# Tuning a nanobody against a DUF222 domain-containing protein

The target is a DUF222 domain-containing protein from Bdellovibrionales.

Target sequence: MNYQTTSCTLARLGSLSDSALLENTQTLVKQERELLTEILHHLKEIENRRLFSSLGYKSLFDYAVKHLQYSEDQAARRISAMKLLKELPEIEEKIELGSLTLANLSMA

Starting nanobody, numbered sequentially along the chain: QVQLVESGGGLVQAGGSLRLSCTASGYTSNIFLMAWYRQAPGKERELVAAILMDGITVYADSVKGRFTISRDNTKNTVSLQMDSLKPEDTAVYYCNALRADPSERRLFDFWGQGTQVTVSS

The predicted pose of the binder on its target:
């Protein structure tokens, strides 16, 4: 499935009202957070099955850096979030709604 | 390679307060997560609260509004302020740190020895 914008999308954006454009942008940001959550669930399953080892990597961290091409910082942050989701499954909705962003975390 | 030392546990009456502290020493760079877990007799260890490197905090539902995790400016000490304590909060509380080791290309968990918190009715 192709998730990328096209030239037709740019023309469509020009015809949107201000409110529709703002609402669409919020929807896209929400979808991005949902994808992050899905990635974390995939990383948990890769760890559970030890698939990083089958592919020749030392650890999930090594796999995330070398195979998925995350920076070390990005990999550590995602694996840390993955471990929190394992311990507190109820925070999944907070991640998807952006509750773990700075603005929303002042309320957590 | 990281040593975690807890302090502040003890006996307190229900409704009271305690403050736990955990100091990390050794190779403390690249700690991405510090957390408090607890284990009551006959129960599994459970996460109570966590603070990420960027300051994000999360709490178990059972302690929200009563417990506050915080980190001092040096980033080597994490504290758990426990208010409105209940007998069900009685447990051994453990400090946990998750550290990235780039030379080993691995994240490691480190644990403290645990400190007893007892809440009497």
């Amino acid at each position: 499935m192709n998730y990328q914008t096209t030239s037709c999308t740019l023309a469509r954006l020009g015809s949107l009202s201000d409110s529709a454009l703002l609402e669409n942008t919020q929807t896209l940001v929400k979808q991005e957070r949902e994808l992050l959550t899905e990635i974390l669930h995939h990383l948990k399953e890769i760890e559970n099955r030890r698939l990083f080892s089958s592919l020749g990597y030392k650890s999930l961290f090594d796999y995330a850096v070398k195979h998925l091409q995350y920076s070390e910082d990005q990999a550590a942050r995602r694996i840390s979030a993955m471990k929190l989701l394992k311990e507190l499954p109820e925070i999944e909705e907070k991640i998807e709604l952006g509750s773990l962003t700075l603005a929303n975390l002042s309320m957590a | 390679q990281v040593q975690l030392v807890e302090s502040g546990g003890g006996l307190v009456q229900a409704g009271g307060s305690l403050r736990l502290s955990c100091t990390a020493s050794g190779y403390t760079s690249n700690i991405f997560l510090m957390a408090w877990y607890r284990q009551a007799p006959g129960k599994e260890r459970e996460l109570v609260a966590a603070i990420l490197m960027d300051g994000i905090t999360v709490y178990a539902d059972s302690v929200k509004g009563r417990f506050t995790i915080s980190r001092d400016n040096t980033k080597n000490t994490v504290s758990l302020q426990m208010d409105s304590l209940k007998p069900e909060d009685t447990a051994v509380y453990y400090c946990n740190a998750l550290r990235a080791d780039p030379s080993e290309r691995r994240l490691f968990d480190f644990w403290g020895q645990g400190t007893q918190v007892t809440v009497s009715s």

All structures and outcomes described here are computed predictions, and none has been checked by experiment.

## Step 1. Val58 to Leu and Leu98 to Arg

Swapping the binder's Val58 to Leu and Leu98 to Arg gives a far poorer predicted binder than the starting design. Originally, Val58 in CDR2 rests against target Leu84 and Leu100, while Leu98 in CDR3 lies against target Ser80 and Lys83. The variant cannot be placed reliably, so its contacts are unknown. An arginine near Lys83 could suffer charge repulsion, but this step cannot separate the swaps. The starting design remains the current lead.

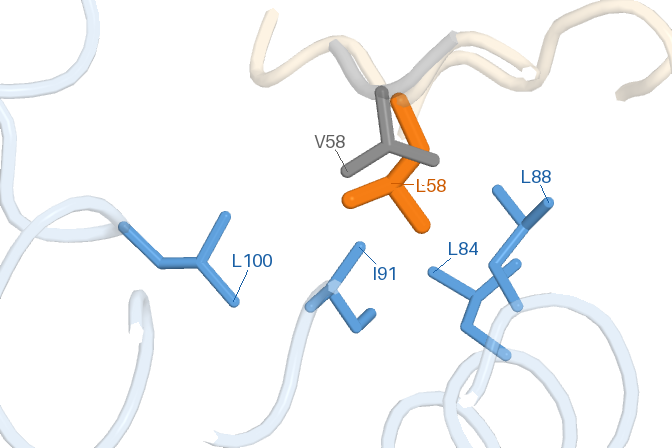
Val58 to Leu, with the variant laid onto the earlier pose, showing the old side chain in gray, the new in orange, and target Leu84, Leu88, Ile91 and Leu100 in blue. Dashes in these pictures mark polar contacts in a single prediction; only those that persist from model to model count as bonds in the text.

## Step 2. Phe32 to Pro and Ile56 to Tyr

With Phe32 to Pro and Ile56 to Tyr, the design scores below the current lead. Phe32 in CDR1 covers target Asp73, Ala76 and Arg77, and Ile56 in CDR2 touches target Leu100. Proline removes the aromatic ring and constrains the backbone, while tyrosine adds bulk. Either might be harmful, but there is no dependable pose to consult. Both swaps are dropped.

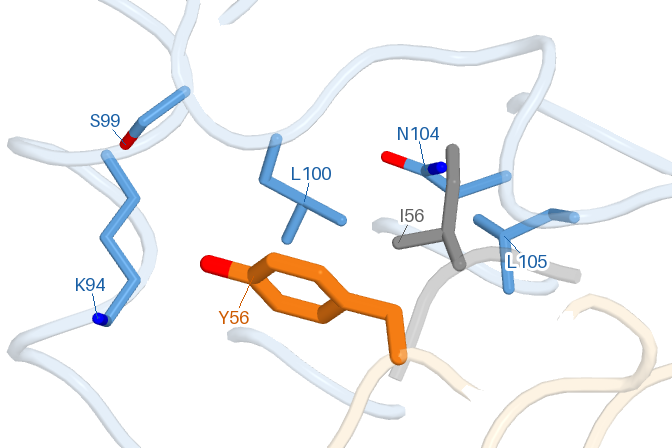
Ile56 to Tyr, with target Lys94, Ser99, Leu100, Asn104 and Leu105.

## Step 3. Ile56 to Lys and Tyr59 to Ile

The CDR2 swaps Ile56 to Lys and Tyr59 to Ile are together predicted to destabilize the complex. In the lead, Ile56 meets target Leu100, and Tyr59 only grazes target Leu88. A charge may fit poorly beside the leucine, or the tyrosine may support the nanobody's own fold. The variant's placement is too uncertain to decide, and neither swap is kept.

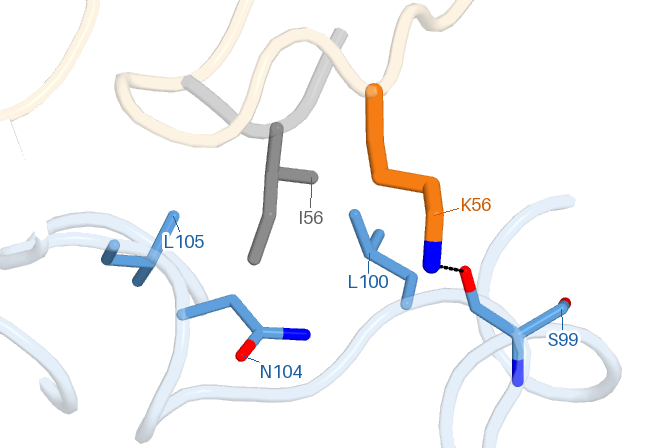
Ile56 to Lys, with target Ser99, Leu100, Asn104 and Leu105.

## Step 4. Val58 to Leu

On its own, Val58 to Leu makes a poorer predicted binder, so valine stays. Again no trustworthy pose emerges. Leucine is just one carbon larger but branches differently, which suggests that the site by target Leu84 and Leu100 selects for shape as well as hydrophobicity. The loss is smaller than in step 1, implying that Leu98 to Arg adds harm there.

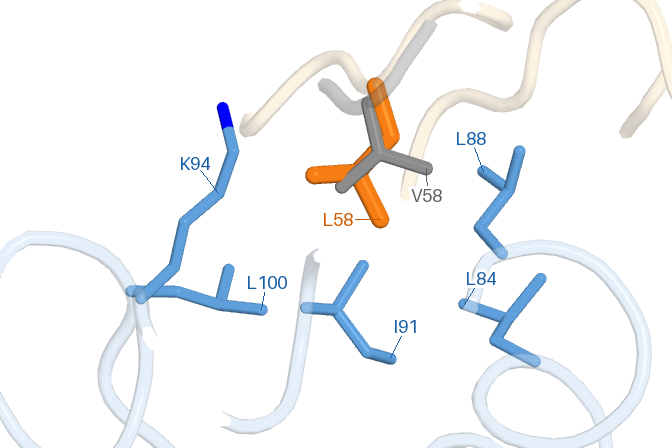
Val58 to Leu, with target Leu84, Leu88, Ile91, Lys94 and Leu100.

## Step 5. Leu98 to Phe and Glu104 to Ala

The CDR3 swaps Leu98 to Phe and Glu104 to Ala are together predicted to stabilize the complex. Phe98 keeps the leucine's contacts with target Ser80 and Lys83 and also reaches Ile79. Binder residue 104 merely brushes target Lys58, both before and after. Wider coverage of the helix by the ring is a plausible explanation, although neither swap is tested alone. Both enter the current lead.

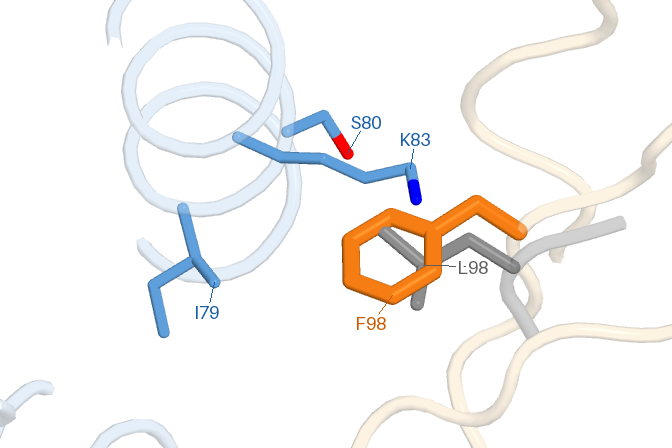
Leu98 to Phe, with target Ile79, Ser80 and Lys83.

## Step 6. Phe32 to Asn and Leu107 to Glu

Combining Phe32 to Asn with Leu107 to Glu yields a poorer predicted binder. The small asparagine gives up the ring's packing against target Asp73, Ala76 and Arg77, and only skims Ala76 and Ser80. In CDR3, Leu107 occupies a hydrophobic patch formed by target Phe61, Ala76 and Ile79. Glutamate retains only Phe61, adding a hydrogen bond to its backbone. Several contacts shift elsewhere too. The new bond probably cannot repay the lost nonpolar packing, and the lead is unchanged.

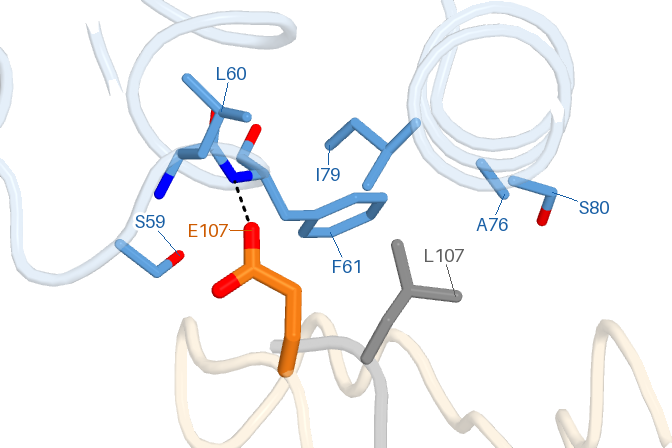
Leu107 to Glu, with target residues including Phe61, Ala76 and Ile79.

## Step 7. Phe32 to Tyr

Phe32 to Tyr scores above the current lead. The ring still lies across target Asp73, Ala76 and Arg77, and the tyrosine now forms a hydrogen bond to Asp73. Elsewhere, the binder's framework Tyr37 gains a hydrogen bond to target Lys83, and its Val58 settles against target Leu100. The likely lesson is that a hydroxyl can add a polar contact here without sacrificing aromatic packing. Tyr32 is carried forward.

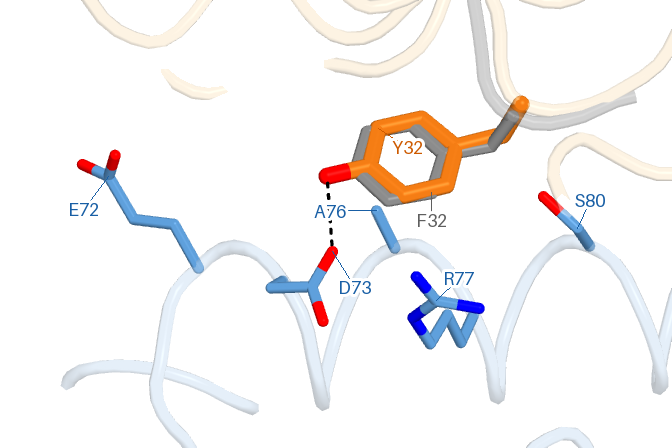
Phe32 to Tyr, with target Glu72, Asp73, Ala76, Arg77 and Ser80.

## Step 8. Asp109 to His

Asp109 to His is predicted to destabilize the complex severely. In the lead, this CDR3 aspartate forms a salt bridge with target Lys83. The variant has no reliable pose, but histidine cannot supply a negative charge, so loss of that pairing is the probable cause. Aspartate stays.

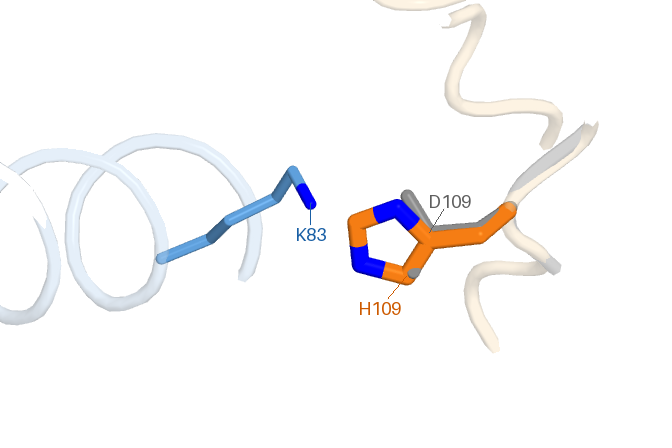
Asp109 to His beside target Lys83, with the variant laid onto the earlier pose.

## Step 9. Leu33 to Gln and Leu107 to Tyr

A design carrying Leu33 to Gln and Leu107 to Tyr scores far below the current lead. Leu33 in CDR1 contacts target Ser80, Lys83 and Leu84; glutamine adds a hydrogen bond to Ser80 but lets go of Lys83. Tyr107 hydrogen-bonds to target Glu47 and keeps Phe61 and Ile79, but loses Ala76. The binder also loses its Tyr37 bond to Lys83 and the packing of its Leu52 and Val58 against Leu84, though other contacts form. The new hydrogen bonds seem to come at the price of a disturbed fit. Neither swap can be blamed alone, and both are discarded.

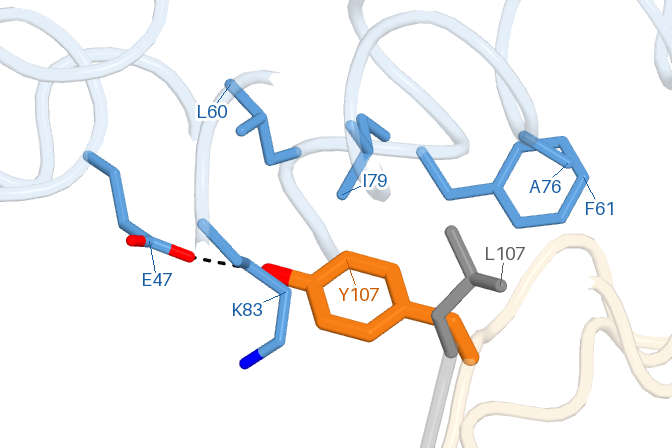
Leu107 to Tyr, with target residues including Glu47, Phe61, Ala76 and Ile79.

## Step 10. Arg105 to Leu

Arg105 to Leu leaves predicted binding about the same. This CDR3 arginine makes a salt bridge with target Asp62, but also sits near the like charges of target Lys58 and Lys66. Leucine preserves the backbone hydrogen bond to target Ser59 and leans on Phe61 and Asp62. Removing attraction and repulsion together may roughly cancel out. The lead keeps arginine.

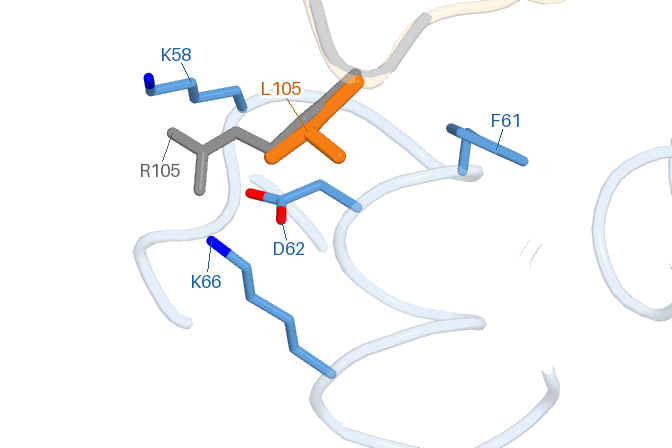
Arg105 to Leu, with target Lys58, Phe61, Asp62 and Lys66.

## Step 11. Leu33 to Val and Ile56 to Thr

With Leu33 to Val and Ile56 to Thr, the design scores about level with the current lead. The shorter Val33 keeps target Leu84 but no longer reaches Ser80 or Lys83, while Thr56 still touches target Leu100. Binder Val58 trades target Leu84 and Leu100 for Lys94, and binder Leu52 picks up Leu100. The interface appears to absorb these smaller side chains by repacking. Neither is adopted.

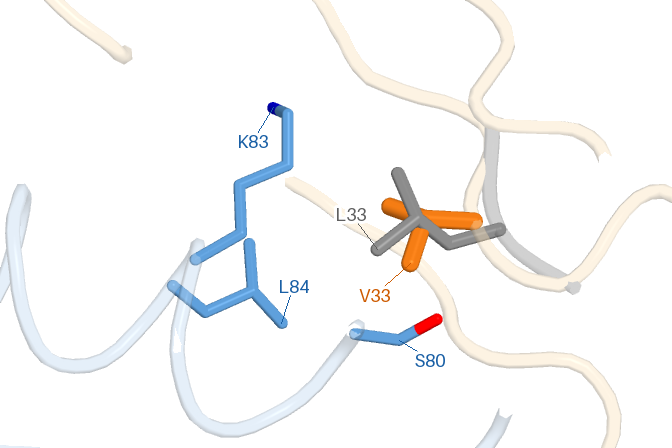
Leu33 to Val, with target Ser80, Lys83 and Leu84.

## Step 12. Asp109 to Trp

Asp109 to Trp produces a far poorer predicted binder. Tryptophan lies against target Lys83 but cannot replace the salt bridge, and that lysine also loses its contacts with binder Leu33 and Tyr37. A salt bridge gained between binder Asp54 and target Arg77 does not compensate. Together with step 8, this suggests that Lys83 needs an acidic partner, which may also hold it in place for other contacts. Asp109 is retained.

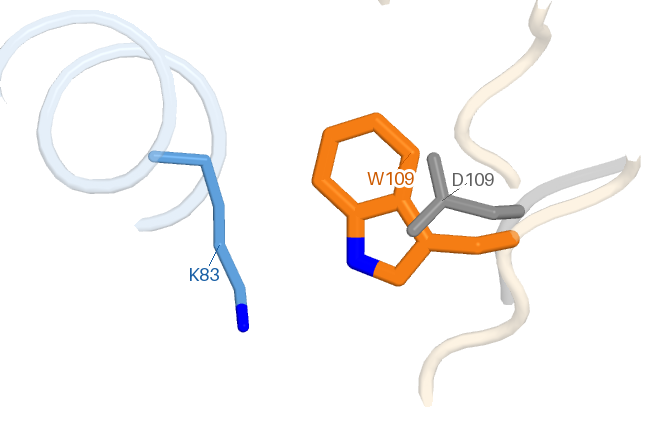
Asp109 to Trp, with target Lys83.

## Step 13. Ile56 to Gln

Ile56 to Gln gives a better predicted binder. Glutamine maintains the contact with target Leu100 and adds hydrogen bonds to both the backbone and the side chain of target Thr101. Its methylene groups can pack while its amide reaches the polar groups of this loop. That apparently outweighs the packing lost between binder Leu52 and target Leu84, and between binder Pro102 and target Glu72. Gln56 joins the current lead.

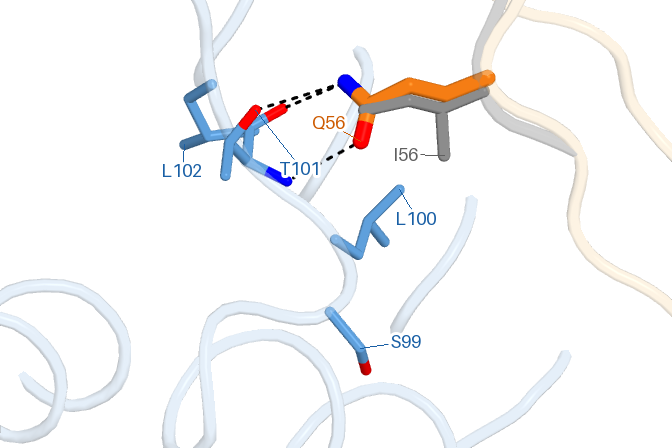
Ile56 to Gln, with target Ser99, Leu100, Thr101 and Leu102.

## Step 14. Arg106 to Leu

Arg106 to Leu is predicted to destabilize the complex. The CDR3 arginine hydrogen-bonds to the backbone of target Lys58 and rests on Ser59, whereas leucine makes only glancing contact with these residues and Phe61. A branched, nonpolar side chain may be a poor match for this polar loop. The swap is rejected.

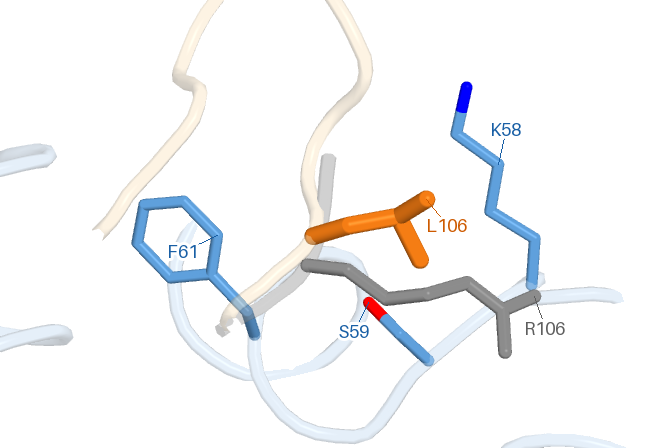
Arg106 to Leu, with target Lys58, Ser59 and Phe61.

## Step 15. Arg106 to Glu

Arg106 to Glu scores about the same as the current lead. Glutamate also lacks the bond to the target's Lys58 backbone, but unlike leucine it stays against Ser59. Neither that bond nor the positive charge therefore seems essential, and a polar side chain that reaches Ser59 may be enough. Arginine remains in the lead.

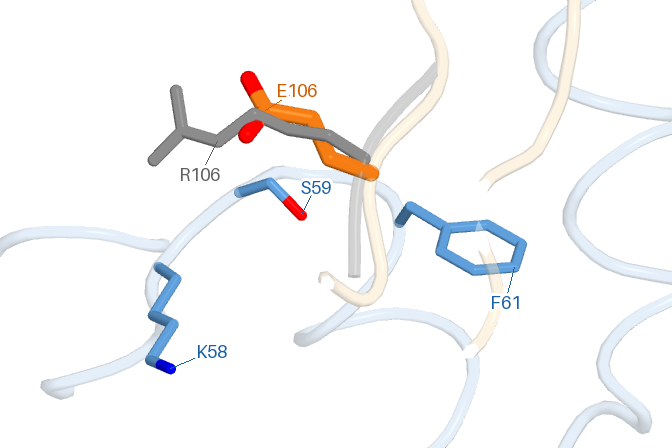
Arg106 to Glu, with target Lys58, Ser59 and Phe61.

## Step 16. Ala100 to Leu and Leu107 to Met

Together, the CDR3 swaps Ala100 to Leu and Leu107 to Met are predicted to stabilize the complex. The binder's Ala100 hardly reaches target Ala76, whereas leucine at that position packs against target Phe61. Flexible Met107 preserves the contacts with target Phe61, Ala76 and Ile79. Binder Gln56 loses its bond to the side chain of target Thr101, and binder Arg105 its packing against target Asp62. Fuller burial of Phe61 may explain the gain, though the two contributions cannot be separated. Both swaps are kept.

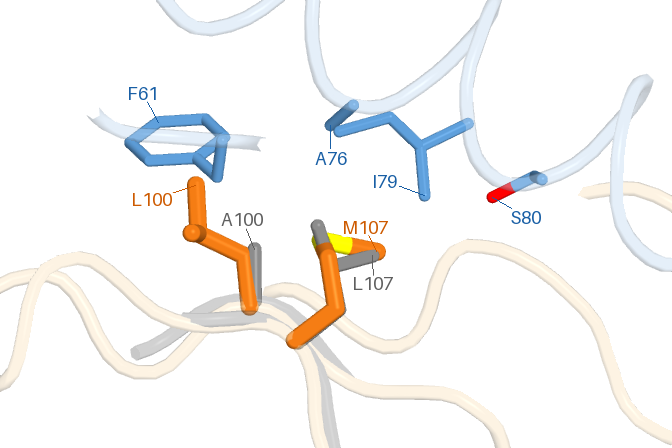
Leu107 to Met and Ala100 to Leu, with target Phe61, Ala76, Ile79 and Ser80.

## The resulting design

The best design is that of step 16, a far better predicted binder than the starting nanobody, with a confidently modelled interface. It carries Phe32 to Tyr, Ile56 to Gln, Leu98 to Phe, Ala100 to Leu, Glu104 to Ala and Leu107 to Met.

Final sequence: QVQLVESGGGLVQAGGSLRLSCTASGYTSNIYLMAWYRQAPGKERELVAAILMDGQTVYADSVKGRFTISRDNTKNTVSLQMDSLKPEDTAVYYCNAFRLDPSARRMFDFWGQGTQVTVSS

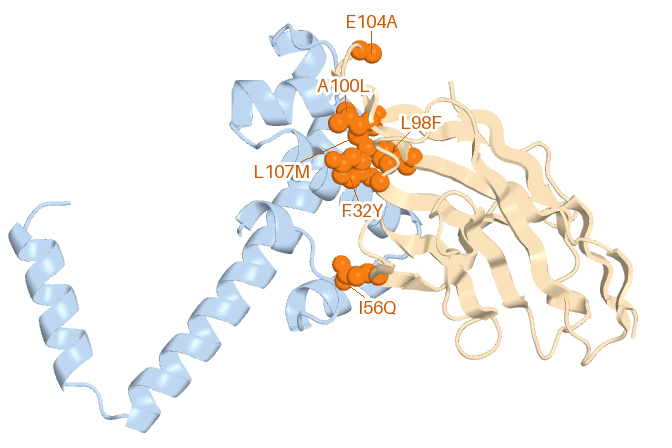
The whole final complex, with the target in pale blue, the binder in pale orange and the side chains that differ from the start as orange spheres.

## What this target wants from a binder

The predictions favor hydrophobic coverage of target Phe61, Ala76 and Ile79, supplied here by binder Phe98, Leu100 and Met107. They strongly favor aspartate at binder position 109, paired with target Lys83, which binder Leu33, Tyr37 and Phe98 also contact. Valine at position 58 suits the patch around target Leu84 and Leu100.

Hydrogen bonds are favored when local packing survives, as with binder Tyr32 at target Asp73 and binder Gln56 at target Thr101. There is some freedom at binder position 105, which accepts arginine or leucine, and at 106, which accepts a long polar side chain of either charge.

In the binder, the predictions argue against replacing Asp109 with an aromatic residue and against leucine at 58 or 106. On the weaker evidence of paired swaps, they also disfavor losing the aromatic ring at 32, tyrosine or lysine at 56, arginine at 98, and glutamate or tyrosine at 107.